# Shaping a nanobody against a LysR family regulator

The nanobody in this study covers a helical surface of a LysR family transcriptional regulator from Alphaproteobacteria, where charged and polar side chains lie among a few hydrophobic ones. All structures and binding outcomes here are computed estimates, and none has been measured.

Target sequence: MRCILNTNKKKLIKIRIQIKNEFYIGPGKILLLEKIGEKGSISKAAESIGLSYKKAWKLIDELNRYSSKKLVYAKSGGKGVRGSQLTNEGKTFINIFRNIESKLTKLTIKEKKDLESLFSDI

Starting nanobody: QVQLVESGGGLVQVGGSLRLSCVVSGSTFDTYIVGWYRQAPGKRREMVADIISTGIATYAGSVKGRFTISRDNAKKTSYLQMNNVKPEDTGVYYCRLWGLSDYWGQGTQVTVSS

Residues are numbered sequentially along each chain, without an antibody numbering scheme. Every change is in the binder, and each mutant is compared with the parent, the best design up to that point.

## 1. Thr31Ser and Ser53Tyr

What happens when CDR1 loses a methyl group and CDR2 gains a ring? Predicted binding is reduced. Both positions keep their backbone hydrogen bonds to target Asn95. Tyr53 reaches target Ser102 and lies against Asn99, but gives up serine's side-chain bonds to Asn95 and Asn99. Binder Ile52 also slips from target Lys91 and Ile94 toward Asn95. These losses may outweigh the gains, though neither change is tested alone.

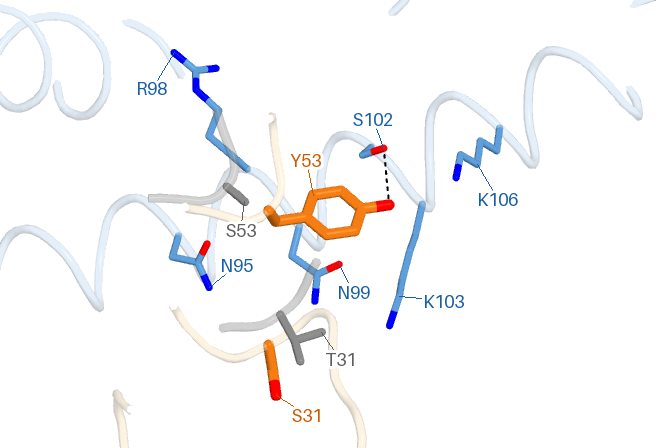
Thr31Ser and Ser53Tyr near target Asn95, Asn99 and Ser102, with old side chains gray, new ones orange and target residues blue. Only one of the repeated predictions is pictured each time, with dashes for its possible hydrogen bonds; the description keeps to bonds found in a majority of the models.

## 2. Thr58Asn and Trp98Phe

How do an amide in CDR2 and a smaller ring in CDR3 fare? The pair reduces predicted binding. Phe98 still meets target Asn88, as tryptophan does. Asn58 only grazes target Lys91, where threonine rests firmly, and binder Ile56 loses target Gly37. Looser CDR2 packing is a plausible cause.

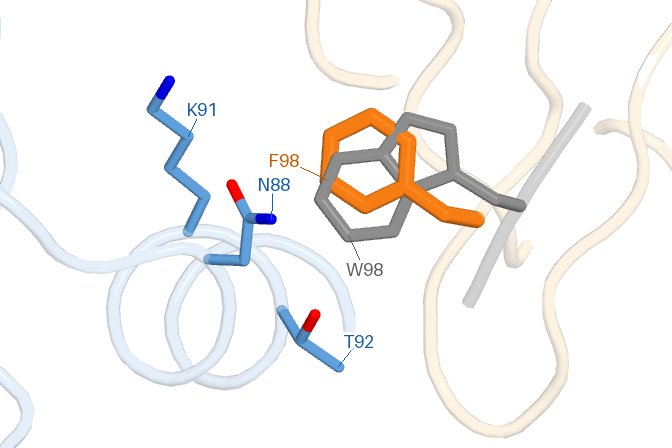
Trp98Phe beside target Asn88, Lys91 and Thr92.

## 3. Asp30Ser

Does the charge at this CDR1 position matter? Predicted binding is essentially unchanged. Both residues bond to target Asn99 through the backbone, which suggests that the carboxylate contributes little.

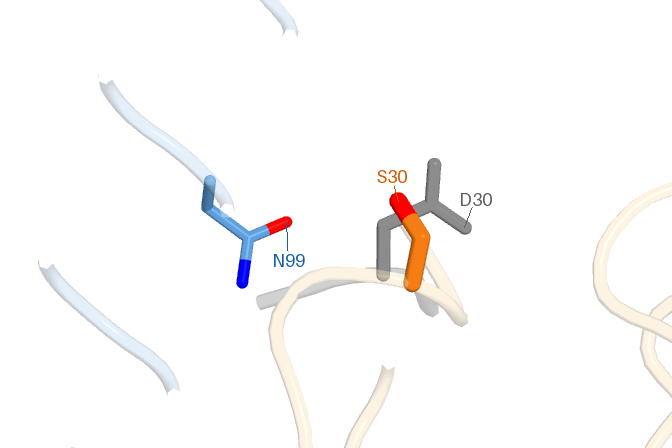
Asp30Ser beside target Asn99.

## 4. Ile33Trp and Thr54Glu

What follows from a large ring in CDR1 and an acid in CDR2? Predicted binding is greatly reduced, and the mutant cannot be placed reliably. In the parent, Ile33 lies against target Lys91 and Asn95, and Thr54 against target Arg98. Glutamate could in principle pair with that arginine, while tryptophan may crowd the helix, but their effects cannot be separated.

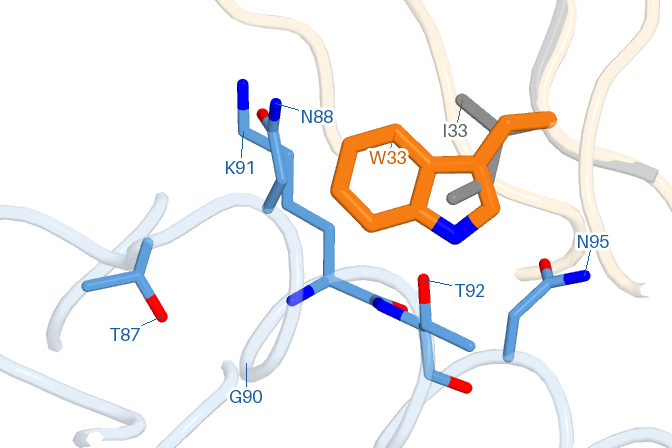
Ile33Trp laid onto the parent's pose, near target Lys91, Thr92 and Asn95.

## 5. Ile52Ser and Ile56Arg

Can polar residues replace these CDR2 isoleucines? Predicted binding is sharply reduced, with no dependable model of the complex. The parent's Ile52 covers target Lys91 and Ile94, while Ile56 rests on target Glu34, Gly37 and Glu38. Arginine looks complementary to the glutamates, but the loss of close nonpolar packing may matter more.

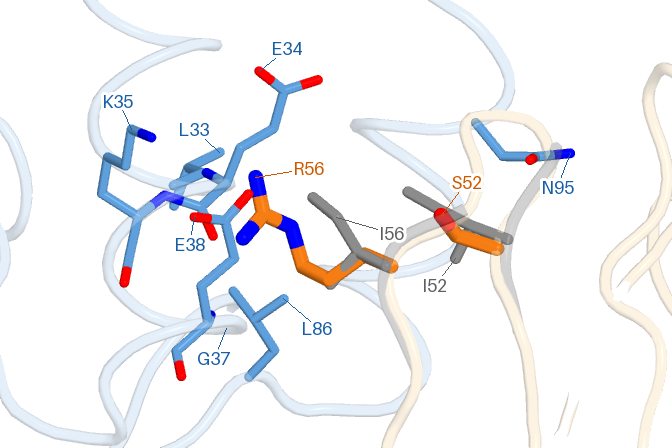
Ile52Ser and Ile56Arg laid onto the parent's pose, near target Glu34, Gly37, Glu38 and Asn95.

## 6. Ile33Val and Ile56Thr

What if two isoleucines become smaller branched residues? This greatly reduces predicted binding and leaves the docking uncertain. Shorter side chains may weaken the contacts of position 33 with target Lys91 and Asn95, or of position 56 with target Glu34, Gly37 and Glu38. Either change could be responsible.

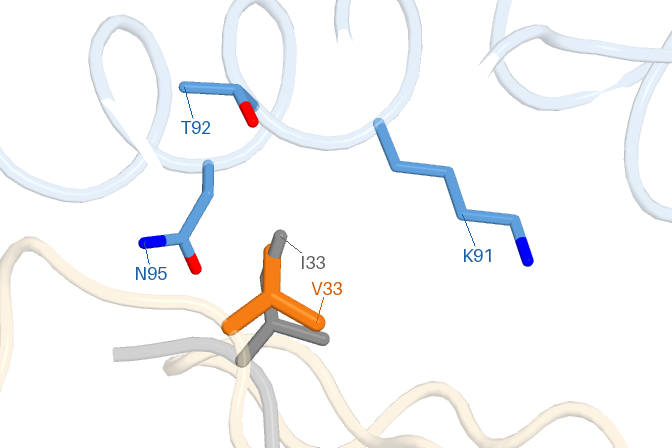
Ile33Val beside target Lys91, Thr92 and Asn95.

## 7. Tyr32Ser

What does removing this CDR1 ring do? Predicted binding is improved, and the mutant becomes the parent. Tyrosine and serine both merely brush target Asn95, so the benefit is probably indirect. Binder Thr31 gains a backbone bond to target Asn99 and binder Leu100 meets target Ile96, although binder Ile52 leaves Lys91. The smaller residue may let the loops settle differently.

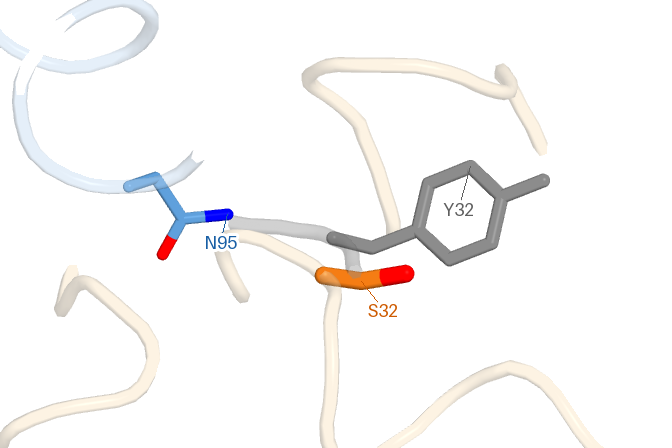
Tyr32Ser beside target Asn95.

## 8. Ile33Glu

How does an acid fare near the target's Lys91? Predicted binding is greatly reduced, and no reliable arrangement emerges. Ile33 now sits against target Lys91, Thr92 and Asn95. Enclosing a carboxylate there probably costs more in lost hydration than the lysine can repay.

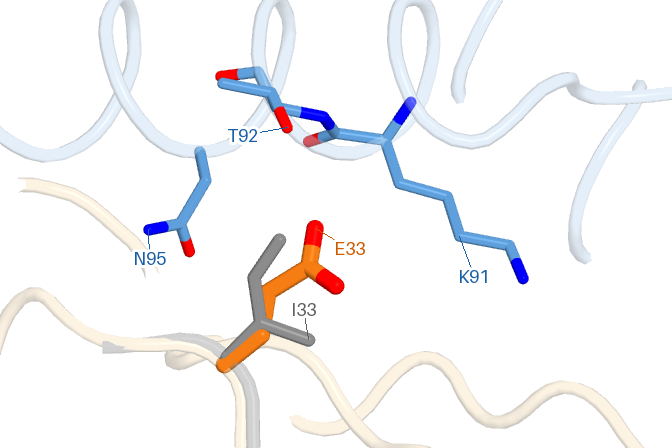
Ile33Glu laid onto the parent's pose, near target Lys91, Thr92 and Asn95.

## 9. Ile56His

Can histidine stand in for this CDR2 isoleucine? The change reduces predicted binding. Isoleucine spans target Glu34, Gly37 and Glu38, whereas histidine only skims Glu38. Glycine leaves a shallow hollow on a helix, which a branched aliphatic group may fill better than a flat polar ring.

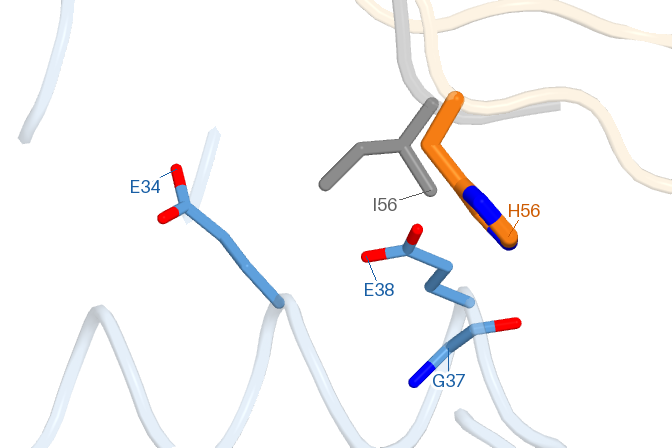
Ile56His beside target Glu34, Gly37 and Glu38.

## 10. Asp30Val

What about a hydrophobic residue at position 30? Predicted binding stays about level. In the current parent, aspartate has only a glancing contact with target Asn99, and so does valine. This position appears to be peripheral.

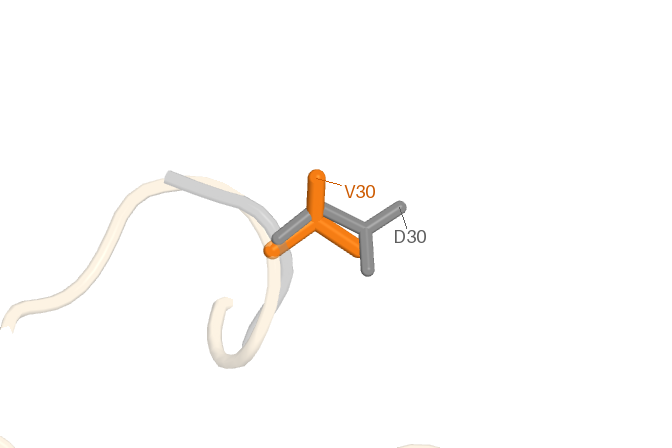
Asp30Val, with no target residue close enough to be drawn.

## 11. Ile52His and Trp98Arg

What do histidine in CDR2 and arginine in CDR3 bring? Together they greatly reduce predicted binding, and the binder's placement becomes uncertain. The parent's Ile52 contacts target Ile94, and its Trp98 contacts target Asn88 and Lys91. Histidine may spoil the hydrophobic contact, arginine may repel the lysine, or both may contribute.

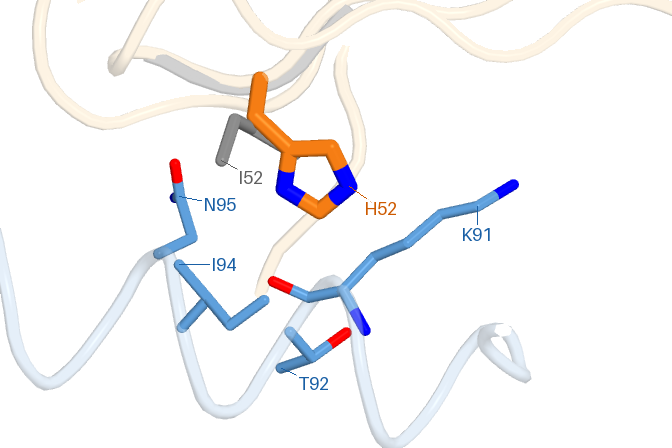
Ile52His laid onto the parent's pose, near target Lys91, Ile94 and Asn95.

## 12. Asp50Ser

Does the charge at this CDR2 position matter? Predicted binding is sharply reduced, with no trustworthy docking. Asp50 lies against target Lys91 and forms a salt bridge with it. Serine is shorter and neutral, so this single change points to the ion pair as an anchor.

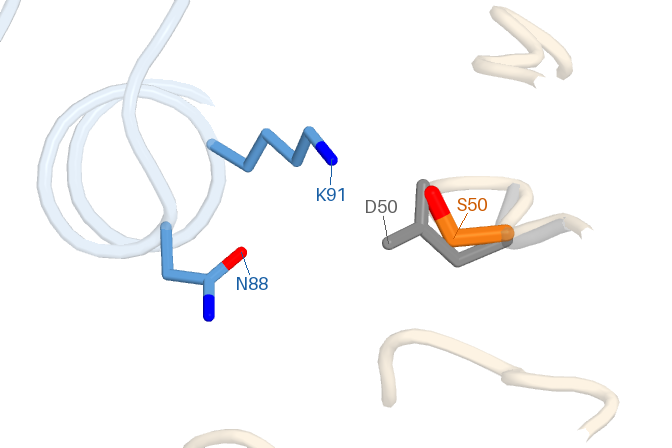
Asp50Ser laid onto the parent's pose, near target Asn88 and Lys91.

## 13. Ala57Thr

What does a larger residue do at this point in CDR2? Predicted binding is about the same. Alanine and threonine both stay at the fringe of target Gly37, so the added hydroxyl apparently finds no partner on the target.

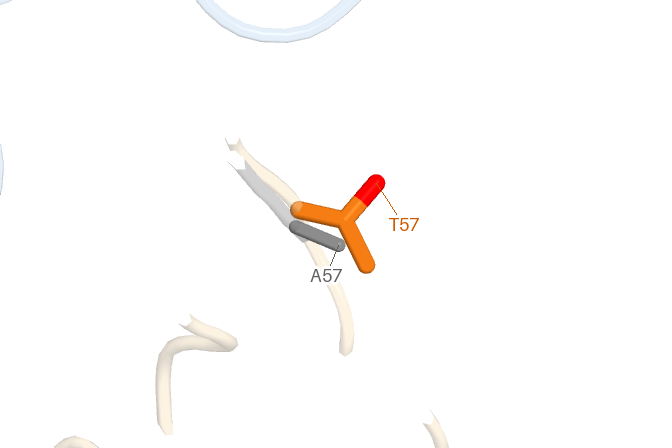
Ala57Thr, with no target residue close enough to be drawn.

## 14. Gly99Leu

What comes of giving this CDR3 glycine a side chain? Predicted binding is effectively unchanged. Glycine scarcely reaches target Thr92, while leucine contacts Thr92, Asn95 and Ile96. However, binder Trp98 loses target Lys91 and binder Leu100 loses Ile96, so the new packing seems to replace existing contacts.

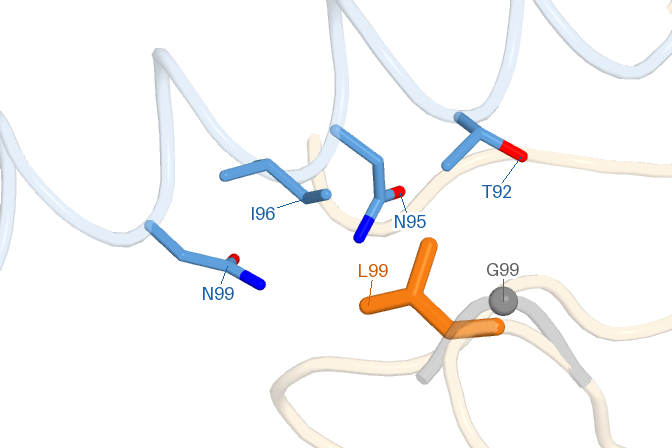
Gly99Leu beside target Thr92, Asn95 and Ile96.

## 15. Ser53His

Can histidine take on serine's role in CDR2? Predicted binding is reduced. Ser53 hydrogen-bonds to target Asn95 and Asn99, whereas His53 only brushes Asn95. Binder Thr31 also loses its backbone bond to Asn99. A rigid ring may be unable to present its polar atoms at the angles these amides need.

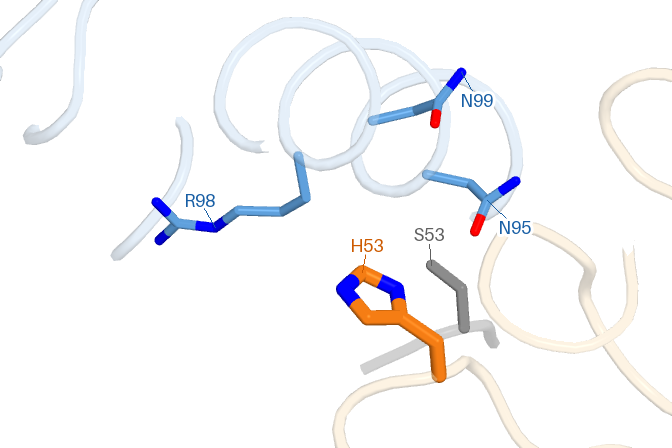
Ser53His beside target Asn95, Arg98 and Asn99.

## 16. Ile33Gly and Gly99Ser

What if CDR1 loses a side chain while CDR3 gains one? The combination greatly reduces predicted binding and yields no convincing complex. Gly33 has no side chain to meet target Lys91, Thr92 and Asn95 as isoleucine does. That gap is a likely cause, though serine at binder position 99, near target Thr92, may contribute.

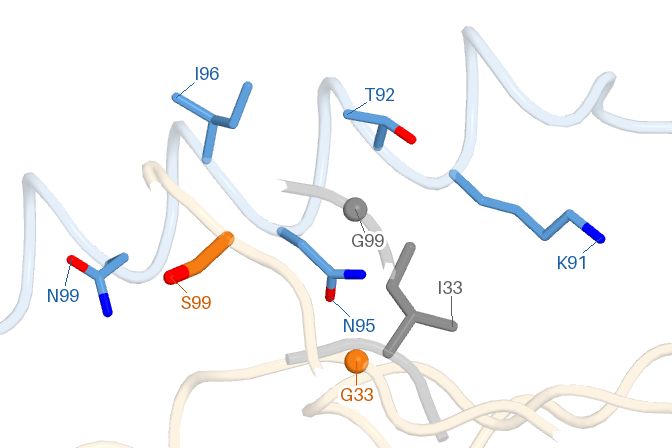
Ile33Gly and Gly99Ser near target Lys91, Thr92, Asn95 and Ile96.

## 17. Ile33Thr and Ser53Arg

How do a hydroxyl in CDR1 and a long basic side chain in CDR2 fare? Predicted binding is improved, and both changes pass into the new parent. Thr33 trades isoleucine's packing for a hydrogen bond to target Asn95. Arg53 keeps the backbone bond to Asn95, stretches along target Asn95, Arg98 and Asn99, and hydrogen-bonds to Asn99 and Ser102.

CDR1 also rearranges: Ser32 gains a backbone bond to Asn95, while Thr31 loses its backbone bonds to the target and meets Ile96. Arginine's flexibility may let it follow the helix better than the rings tried here, but the credit belongs to the pair.

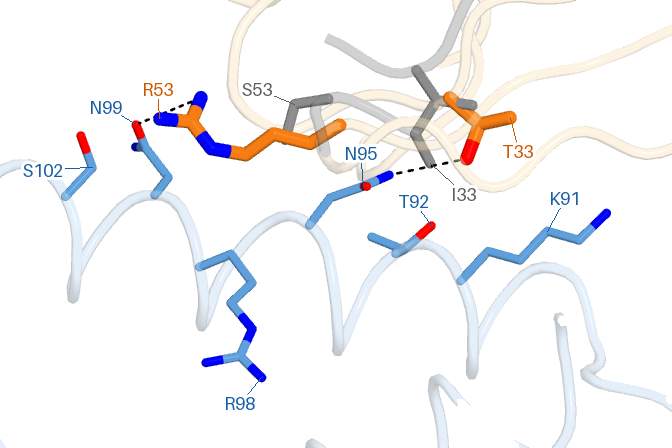
Ile33Thr and Ser53Arg near target Asn95, Arg98, Asn99 and Ser102.

## 18. Trp98Val

What does a small branched residue do in place of CDR3's tryptophan? It improves predicted binding and is carried forward. Both side chains rest against target Asn88, so the contacts do not explain the gain, though the large ring appears dispensable.

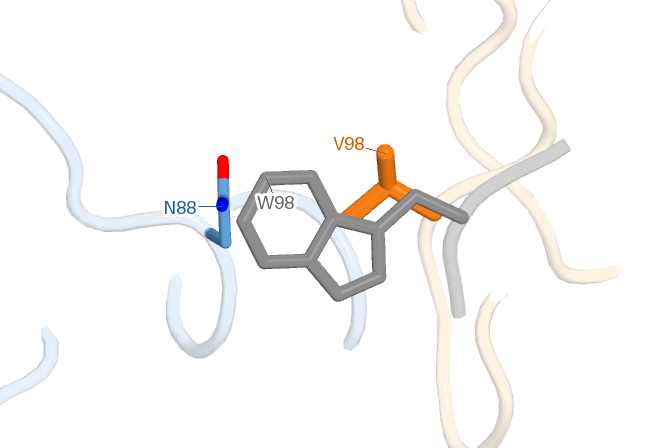
Trp98Val beside target Asn88.

## 19. Ser32His

What happens when a ring returns to position 32? Predicted binding is about unchanged, and the parent stays. Serine's backbone bond to target Asn95 gives way to a faint contact. The contacts do not show why this costs so little.

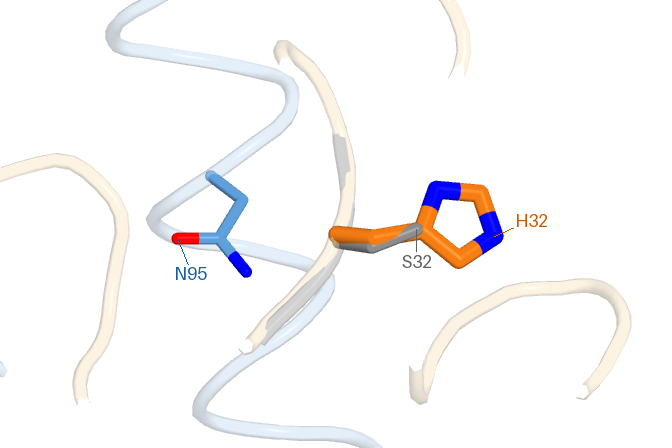
Ser32His beside target Asn95.

## The resulting design

The best design is mutant 18, which carries Tyr32Ser, Ile33Thr, Ser53Arg and Trp98Val. Its predicted binding is greatly improved over the start, and its interface is modelled with confidence.

Final nanobody: QVQLVESGGGLVQVGGSLRLSCVVSGSTFDTSTVGWYRQAPGKRREMVADIIRTGIATYAGSVKGRFTISRDNAKKTSYLQMNNVKPEDTGVYYCRLVGLSDYWGQGTQVTVSS

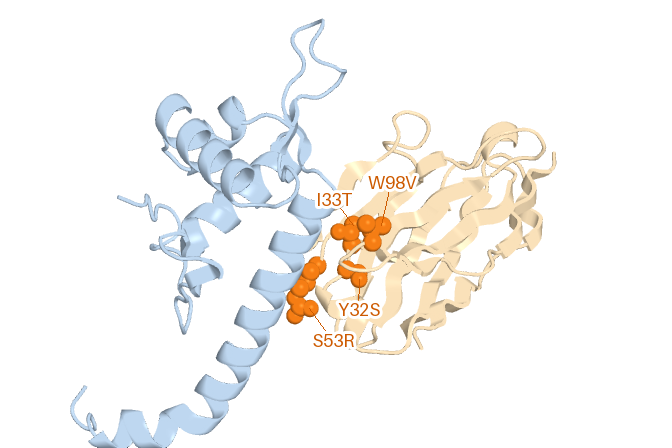
The whole final complex, with the target pale blue, the binder pale orange and side chains that differ from the start as orange spheres.

## What this target wants

The predictions favor an acid at binder position 50, paired with target Lys91, and hydrogen bonds converging on target Asn95. These come from the side chain of binder Thr33 and the backbones of Ser32 and Arg53. The arginine also reaches along the helix to target Ser102, though it is tested only together with Thr33.

Around this polar center, the models favor compact packing: binder Ile52 against target Lys91 and Ile94, Ile56 against Glu34 and Glu38, Thr54 against Arg98, Val98 against Asn88, and Leu100 against Thr92 and Ile96. Binder positions 30, 57 and 99 tolerate the single changes tried there, without gain.

The predictions argue against removing the binder's Asp50, placing an acid at 33, or putting histidine at 53 or 56. Paired changes also suggest avoiding polar residues at 52 and tryptophan or glycine at 33. A nearby opposite charge or an extra contact is not enough to improve predicted binding on this surface.